Q: The target is an AlpA family transcriptional regulator from Comamonadaceae: MQLHPTARQFDALPDEGLIRLAQLVASPKNPAAPVPISASSLWRMVKAGTFPAPLKLGAKTTCWRVADVRRWLAQQEVA

The starting nanobody, numbered sequentially along its chain, is: QVQLQESGGGLVQAGGSLRLSCAASGSDGRFLYMGWYRQAPGKEREQVAGIFKSGNTDYADSVKGRFTISRDNDTVYLQMNSLKPEDTAVYYCAAAQRLYDSYSEYTLYWGQGTQVTVSS

Predicted starting complex, target first:
Amino acid sequence: MQLHPTARQFDALPDEGLIRLAQLVASPKNPAAPVPISASSLWRMVKAGTFPAPLKLGAKTTCWRVADVRRWLAQQEVA
Amino acid sequence: QVQLQESGGGLVQAGGSLRLSCAASGSDGRFLYMGWYRQAPGKEREQVAGIFKSGNTDYADSVKGRFTISRDNDTVYLQMNSLKPEDTAVYYCAAAQRLYDSYSEYTLYWGQGTQVTVSS
């Protein structure tokens, strides 16, 4: 069985890049997203301060720095 | 091969408590995330609680204050207090293990599920 090709899209992004919610969490269109939680869980964690707050690029654009997501992921590996 | 084994399910009266356990075996146990999901008949599987290796946790609003997730290395627990009939479901353990040198590649493992039934 082969993994879906889009499963590795996050690893190819530059640290300077920006990423939106649909690319961060798993969905039918993105089953191998880098954060293994639901969108609802991610927003609860943002509110609690346990996931990085997003950037607002104007009124309708919400995104995260790839570097911040990578740093957060690395922090979750440390007990 | 990683295998997840749930235990602790059963029948309990409303207001009662149960403690679920899930032990992972068959690997060196480097799980970024472990969590509990549940699925009631005719409903979609929903996230109940999750815990990262760092200790960061998250809970669905419907269980916050009643359920507590904890972990000891590769074993995750769910303490369920003040149980309600609407908590009746099959509870599944899930664990995500990240591959070396990858930001986005992980293998998600699932347990077989344990039935929790809360009678009124």

A: All structures and outcomes here are computed by a model, and none has been tested experimentally.

Q: What does Y33W do? Tyr33, in the binder's CDR1, rests against target Pro36 and Ile37.

A: The model finds this design about as likely to bind, so the start remains the current lead. Tryptophan covers the same two residues, and its extra bulk seems to add little.

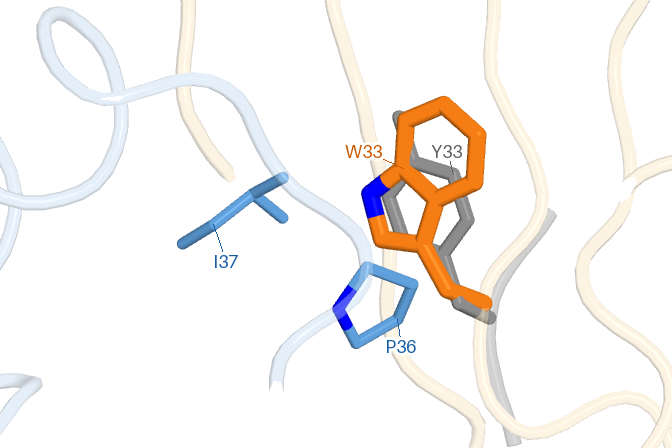
Y33W beside Pro36 and Ile37, with the old side chain gray, the new one orange and target residues blue. Each close-up shows one of several predicted models, with close polar atoms joined by dashes; the text goes by what most predictions agree on, which may be fewer bonds.

Q: What about F52L+N56R+E105A? In CDR2, Phe52 touches target Ile37, Met45, Trp72 and Gln76, and Asn56 hydrogen-bonds to Gln76. Glu105, in CDR3, forms a salt bridge with target Arg8.

A: Binding is less likely, by the model. Leu52 keeps only Trp72 and Gln76, Arg56 lies against target Thr50, and Ala105 touches target Ala7. Lost hydrophobic contact or lost polar bonds could be responsible.

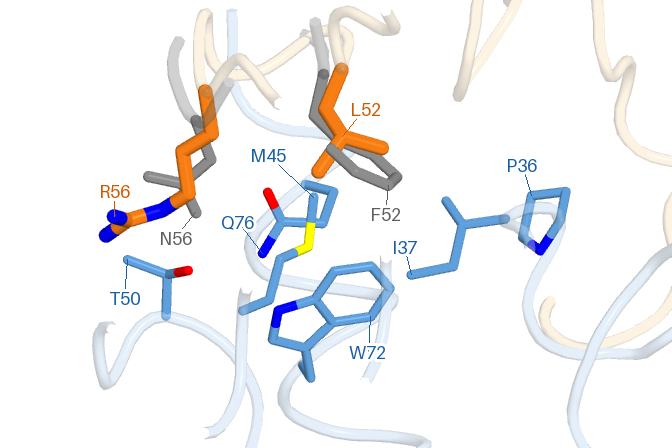
F52L and N56R with target Ile37, Met45, Thr50, Trp72 and Gln76.

Q: And Y33S, at the tyrosine lying on target Pro36 and Ile37?

A: The predicted chance of binding falls. Serine only grazes Pro36 and leaves Ile37, suggesting that this nonpolar patch needs a large side chain over it.

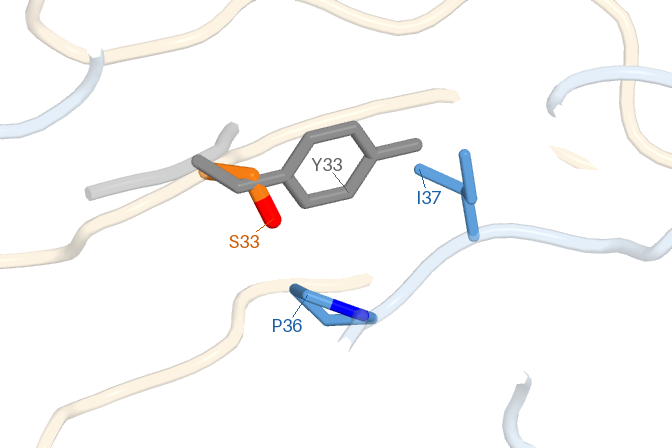
Y33S near target Pro36 and Ile37.

Q: How does L32Y+Y33S+Y103N fare? Besides Tyr33, it changes CDR1's Leu32, which touches target Pro36, Gln76 and Glu77, and CDR3's Tyr103, which lies on target Arg70 and bonds through its backbone to Asp11.

A: It is far less likely to bind, and the model cannot place it reliably. Y33S alone costs less, so one or both of the other swaps probably add to the damage.

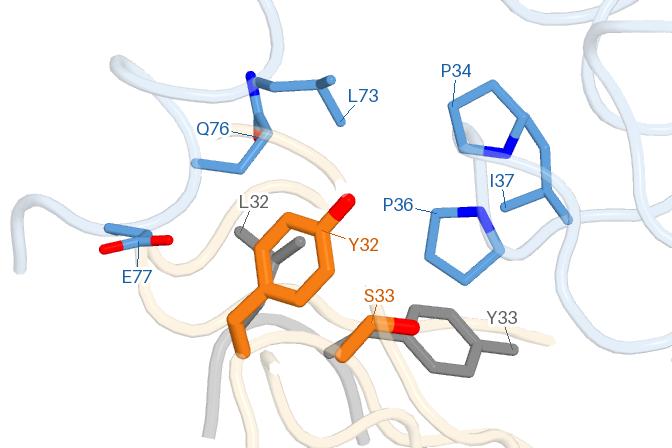
L32Y and Y33S with target Pro36, Ile37, Gln76 and Glu77.

Q: What happens with N56L, at the asparagine that hydrogen-bonds to target Gln76?

A: The model rates it more likely to bind, and it becomes the current lead. Leu56 settles against target Met45, Thr50 and Trp72, though binder Phe52 loses Met45. Covering this largely hydrophobic patch apparently outweighs the hydrogen bond.

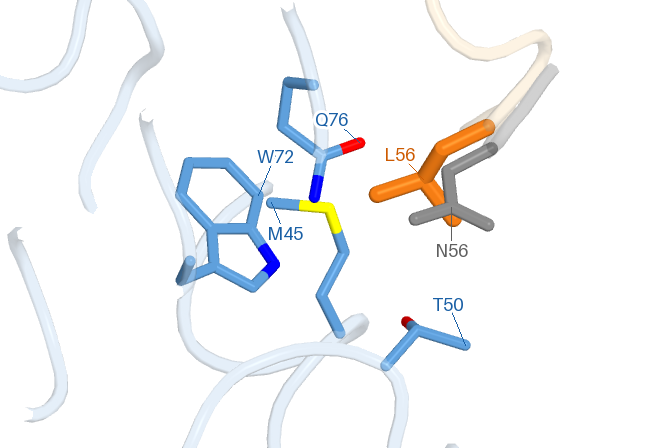
N56L among target Met45, Thr50, Trp72 and Gln76.

Q: What of S54Q+E105Y+Y106I? CDR2's Ser54 bonds to target Gln76 through both backbone and side chain. Glu105 touches target Ala7 and pairs with Arg8, while CDR3's Tyr106 bonds to target Ala33's backbone and rests on Pro36.

A: This design is predicted less likely to bind. Gln54 keeps the backbone bond and reaches target Val78, Tyr105 touches only Ala7, and Ile106 meets target Pro34 and Pro36. Each swap gives up a polar interaction, so the cost may be shared.

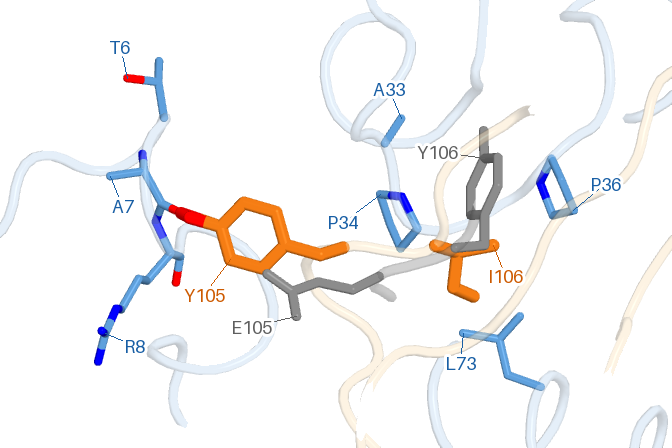
E105Y and Y106I with target Ala7, Arg8, Ala33, Pro34 and Pro36.

Q: And L32I, where the leucine contacts target Pro36, Gln76 and Glu77?

A: The modelled chance of binding is much the same, and the current lead stays. Isoleucine holds Gln76 and Glu77 but misses Pro36, a loss that seems tolerable.

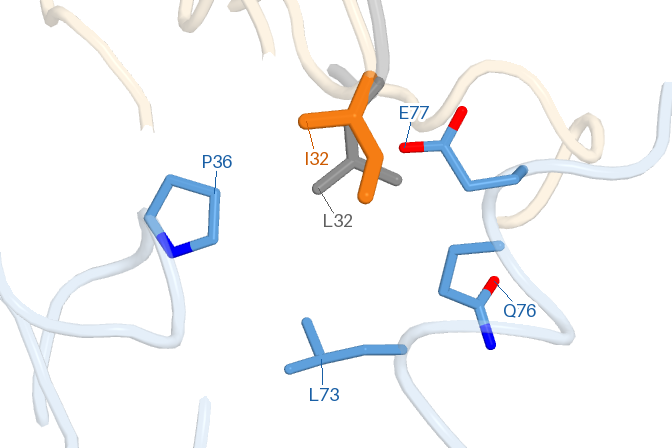
L32I beside target Pro36, Gln76 and Glu77.

Q: What does K53V+D58Q+Y106I do? In CDR2, Lys53 lies against target Glu77, and Asp58 bonds to target Ser41, touches Met45 and forms a salt bridge with Arg44. Tyr106 contacts target Ala33 and Pro36.

A: It makes binding less likely in the model. Val53 touches Glu77 and Ala79 of the target, Gln58 keeps Ser41 and reaches Ile37, and Ile106 meets only Pro34. Removing charges that complement Glu77 and Arg44 may hurt, but no single swap can be blamed.

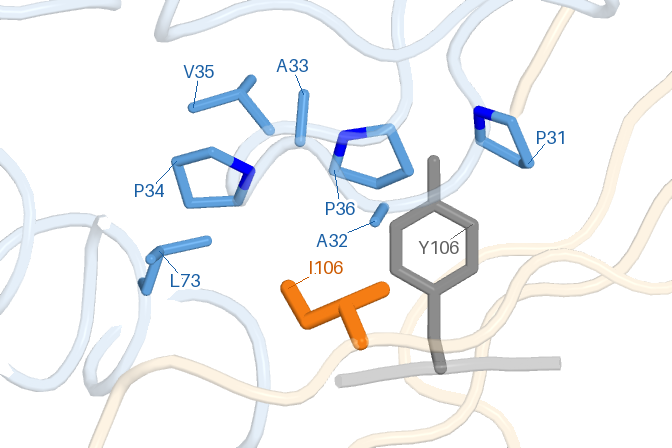
Y106I near target Ala33, Pro34 and Pro36.

Q: How about L56M, at the leucine on target Met45, Thr50 and Trp72?

A: By the model, it is less likely to bind. Methionine trades Trp72 for target Gln76, so leucine's branched shape probably fits the patch better.

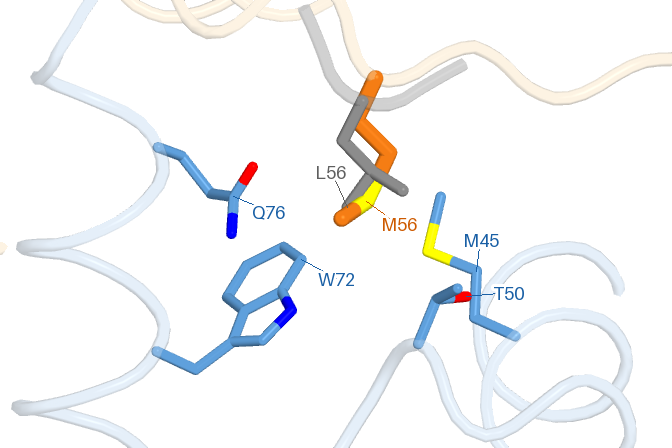
L56M with target Met45, Thr50, Trp72 and Gln76.

Q: What comes of Y33F+F52L+Y106G? All three old rings lie on the target: Tyr33 on Pro36 and Ile37, Phe52 on Ile37, Trp72 and Gln76, and Tyr106 on Pro36, with its bond to Ala33.

A: Binding becomes far less likely, by the model, and no dependable pose emerges. Losing two rings at once plausibly strips too much packing from the loop around target Pro36.

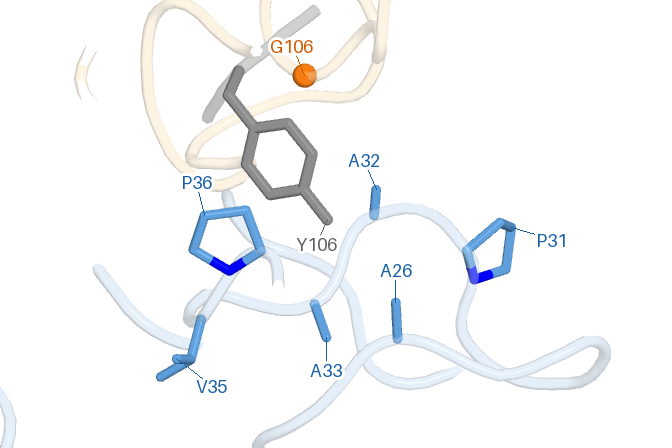
Y106G laid onto the earlier design's pose, near target Ala33 and Pro36.

Q: And Y106I alone, replacing the tyrosine that contacts target Ala33 and Pro36?

A: The prediction hardly moves, so the current lead stands. Isoleucine loses the hydrogen bond but lies on target Pro34 and Pro36, which may compensate. This points to its companion swaps in the earlier setbacks.

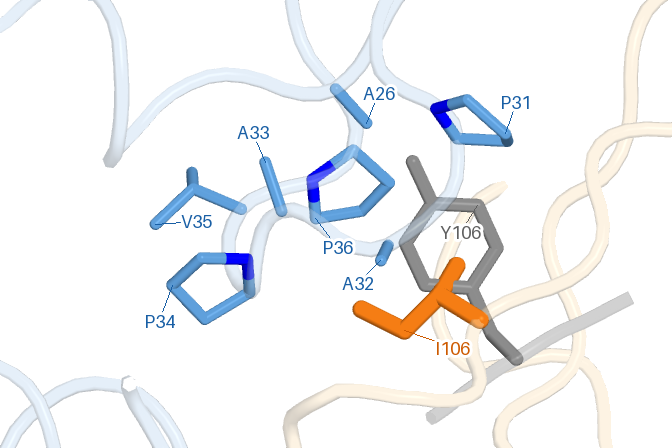
Y106I with target Ala33, Pro34 and Pro36.

Q: What about L32F+S104G+E105Q? Leu32 touches target Pro36, Gln76 and Glu77. CDR3's Ser104 touches target Phe10 and bonds to Asp11 through backbone and side chain, while Glu105 contacts target Ala7 and pairs with Arg8.

A: This one is more likely to bind, by the model, and all three swaps enter the current lead. Phe32 rests on Pro36 and Glu77, and Gly104 keeps the backbone bond. Gln105 gives up the salt bridge but still touches Ala7 and Arg8, and now bonds to Asp11. A neutral amide may suit that acidic neighbor better, though the swaps cannot be credited separately.

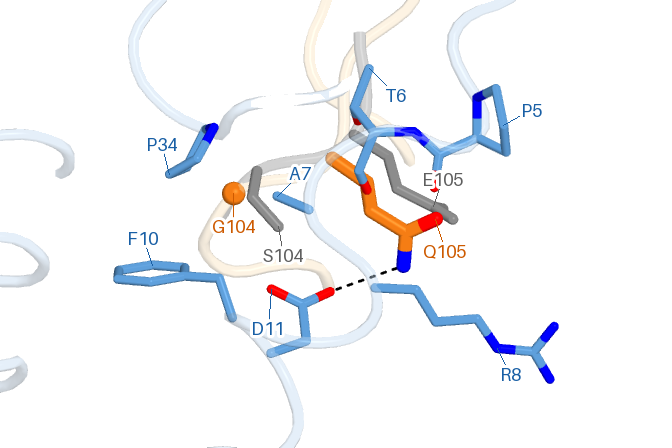
S104G and E105Q with target Ala7, Arg8, Phe10 and Asp11.

Q: What does L108G do? Leu108, in CDR3, only brushes target Met1 and His4.

A: It lowers the predicted chance of binding. Glycine makes no lasting contact, and binder Tyr103 loses its packing on target Asp11 and Arg70. The leucine's own contacts hardly explain this, so it may help hold CDR3 in shape.

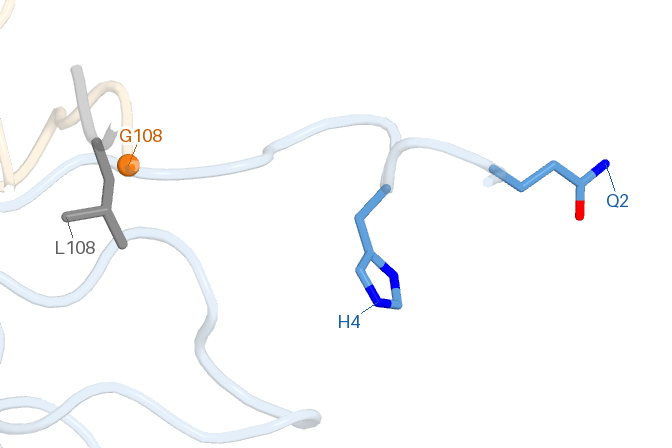
L108G near target Gln2 and His4.

Q: How does Y106I fare in the current lead, where the tyrosine touches target His4, Pro34 and Pro36 and bonds to Ala33?

A: Here the model makes binding less likely. Isoleucine touches Ala33, Pro34 and Pro36 but loses His4 and the hydrogen bond, and binder Gln105 loses its bond to target Asp11. The swap's effect seems to depend on the surrounding loop.

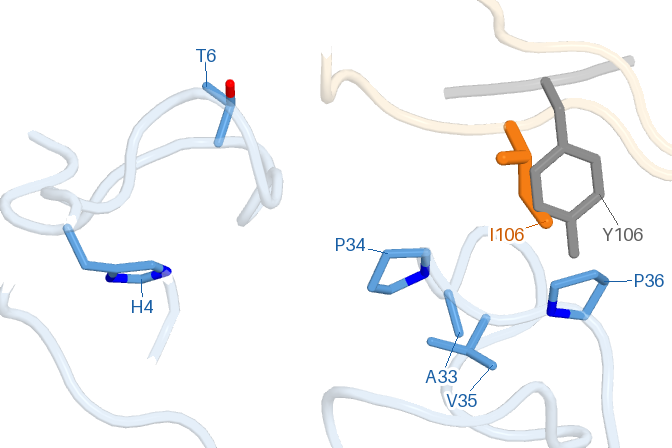
Y106I with target His4, Ala33, Pro34 and Pro36.

Q: And A96P? Ala96, in CDR3, has no lasting target contact in the current lead.

A: Binding is predicted to be less likely. Proline reaches target Pro36, but binder Leu56 loses Trp72, and binder Tyr103 loses packing on Phe10 and Asp11. A stiffer backbone may shift the whole fit.

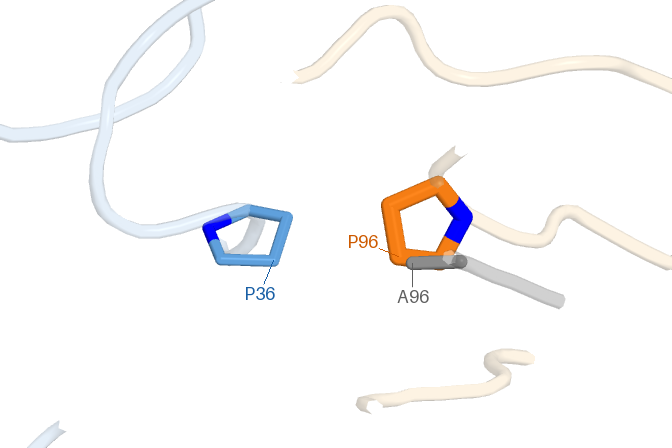
A96P beside target Pro36.

Q: What of K53R, at the lysine touching target Glu77 and Ala79?

A: The model sees little difference, and the current lead keeps lysine. Arginine has the same charge and makes the same contacts, which probably explains the tie.

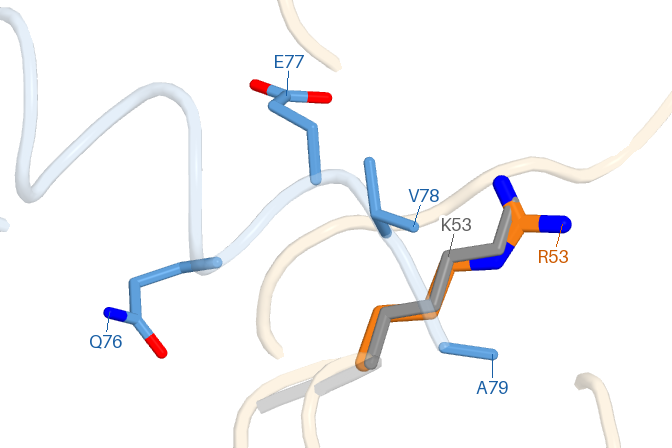
K53R with target Glu77 and Ala79.

Q: What happens with D58H? Asp58 bonds to target Ser41, touches Met45 and pairs with Arg44.

A: The design is more likely to bind, by the model, and takes over as the current lead. Histidine loses the salt bridge but keeps Ser41 and Met45 and adds target Ile37. Binder Gln47, in the framework, now bonds to the backbone of target Pro36 and Ser38. A ring that can both pack and hydrogen-bond seems to suit this partly polar site.

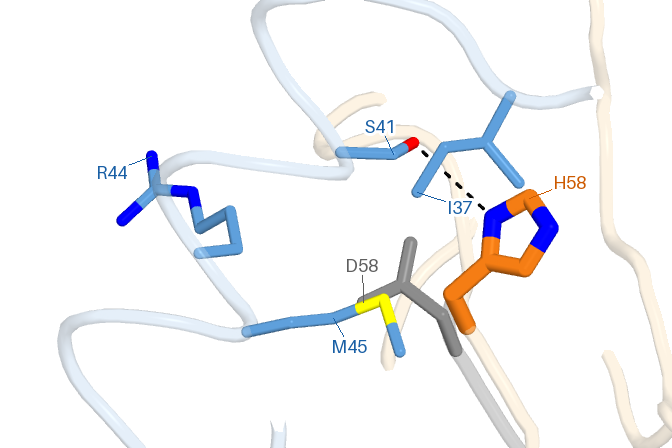
D58H among target Ile37, Ser41, Arg44 and Met45.

Q: Which design is best overall?

A: The one carrying L32F+N56L+D58H+S104G+E105Q, which the model places confidently and finds far more likely to bind than the start: QVQLQESGGGLVQAGGSLRLSCAASGSDGRFFYMGWYRQAPGKEREQVAGIFKSGLTHYADSVKGRFTISRDNDTVYLQMNSLKPEDTAVYYCAAAQRLYDSYGQYTLYWGQGTQVTVSS

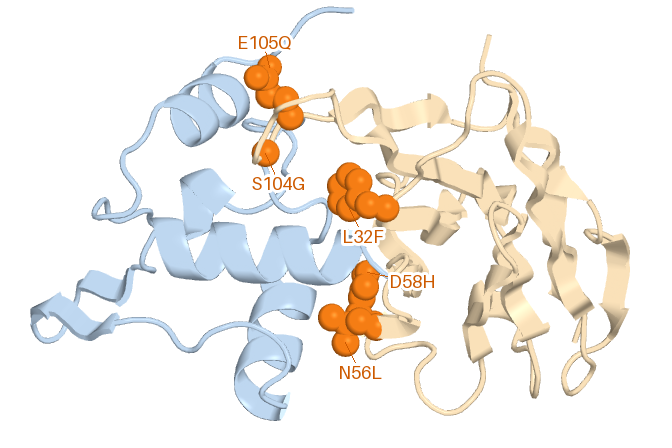
The final complex, with the target pale blue, the binder pale orange and side chains that differ from the start as orange spheres.

Q: What does this target want from a binder?

A: The predictions favor hydrophobic cover for target Pro36, Ile37, Met45 and Trp72. On the binder, that means a large aromatic at 33, phenylalanine at 52, leucine at 56 and histidine at 58, with a nonpolar residue at 32 and tyrosine at 106.

Polar contacts surround this core. Binder Ser54 bonds to target Gln76, and lysine or arginine at 53 lies beside Glu77. Binder Ser102, Gln105 and the backbones of Tyr103 and Gly104 bond to target Asp11, while binder Asp61 and Arg98 pair with target Arg44 and Glu77. The original salt bridges at 58 and 105 appear replaceable.

The predictions argue against serine at 33, methionine at 56, proline at 96, glycine at 108, isoleucine at 106 in the improved loop, and removing several interface rings together.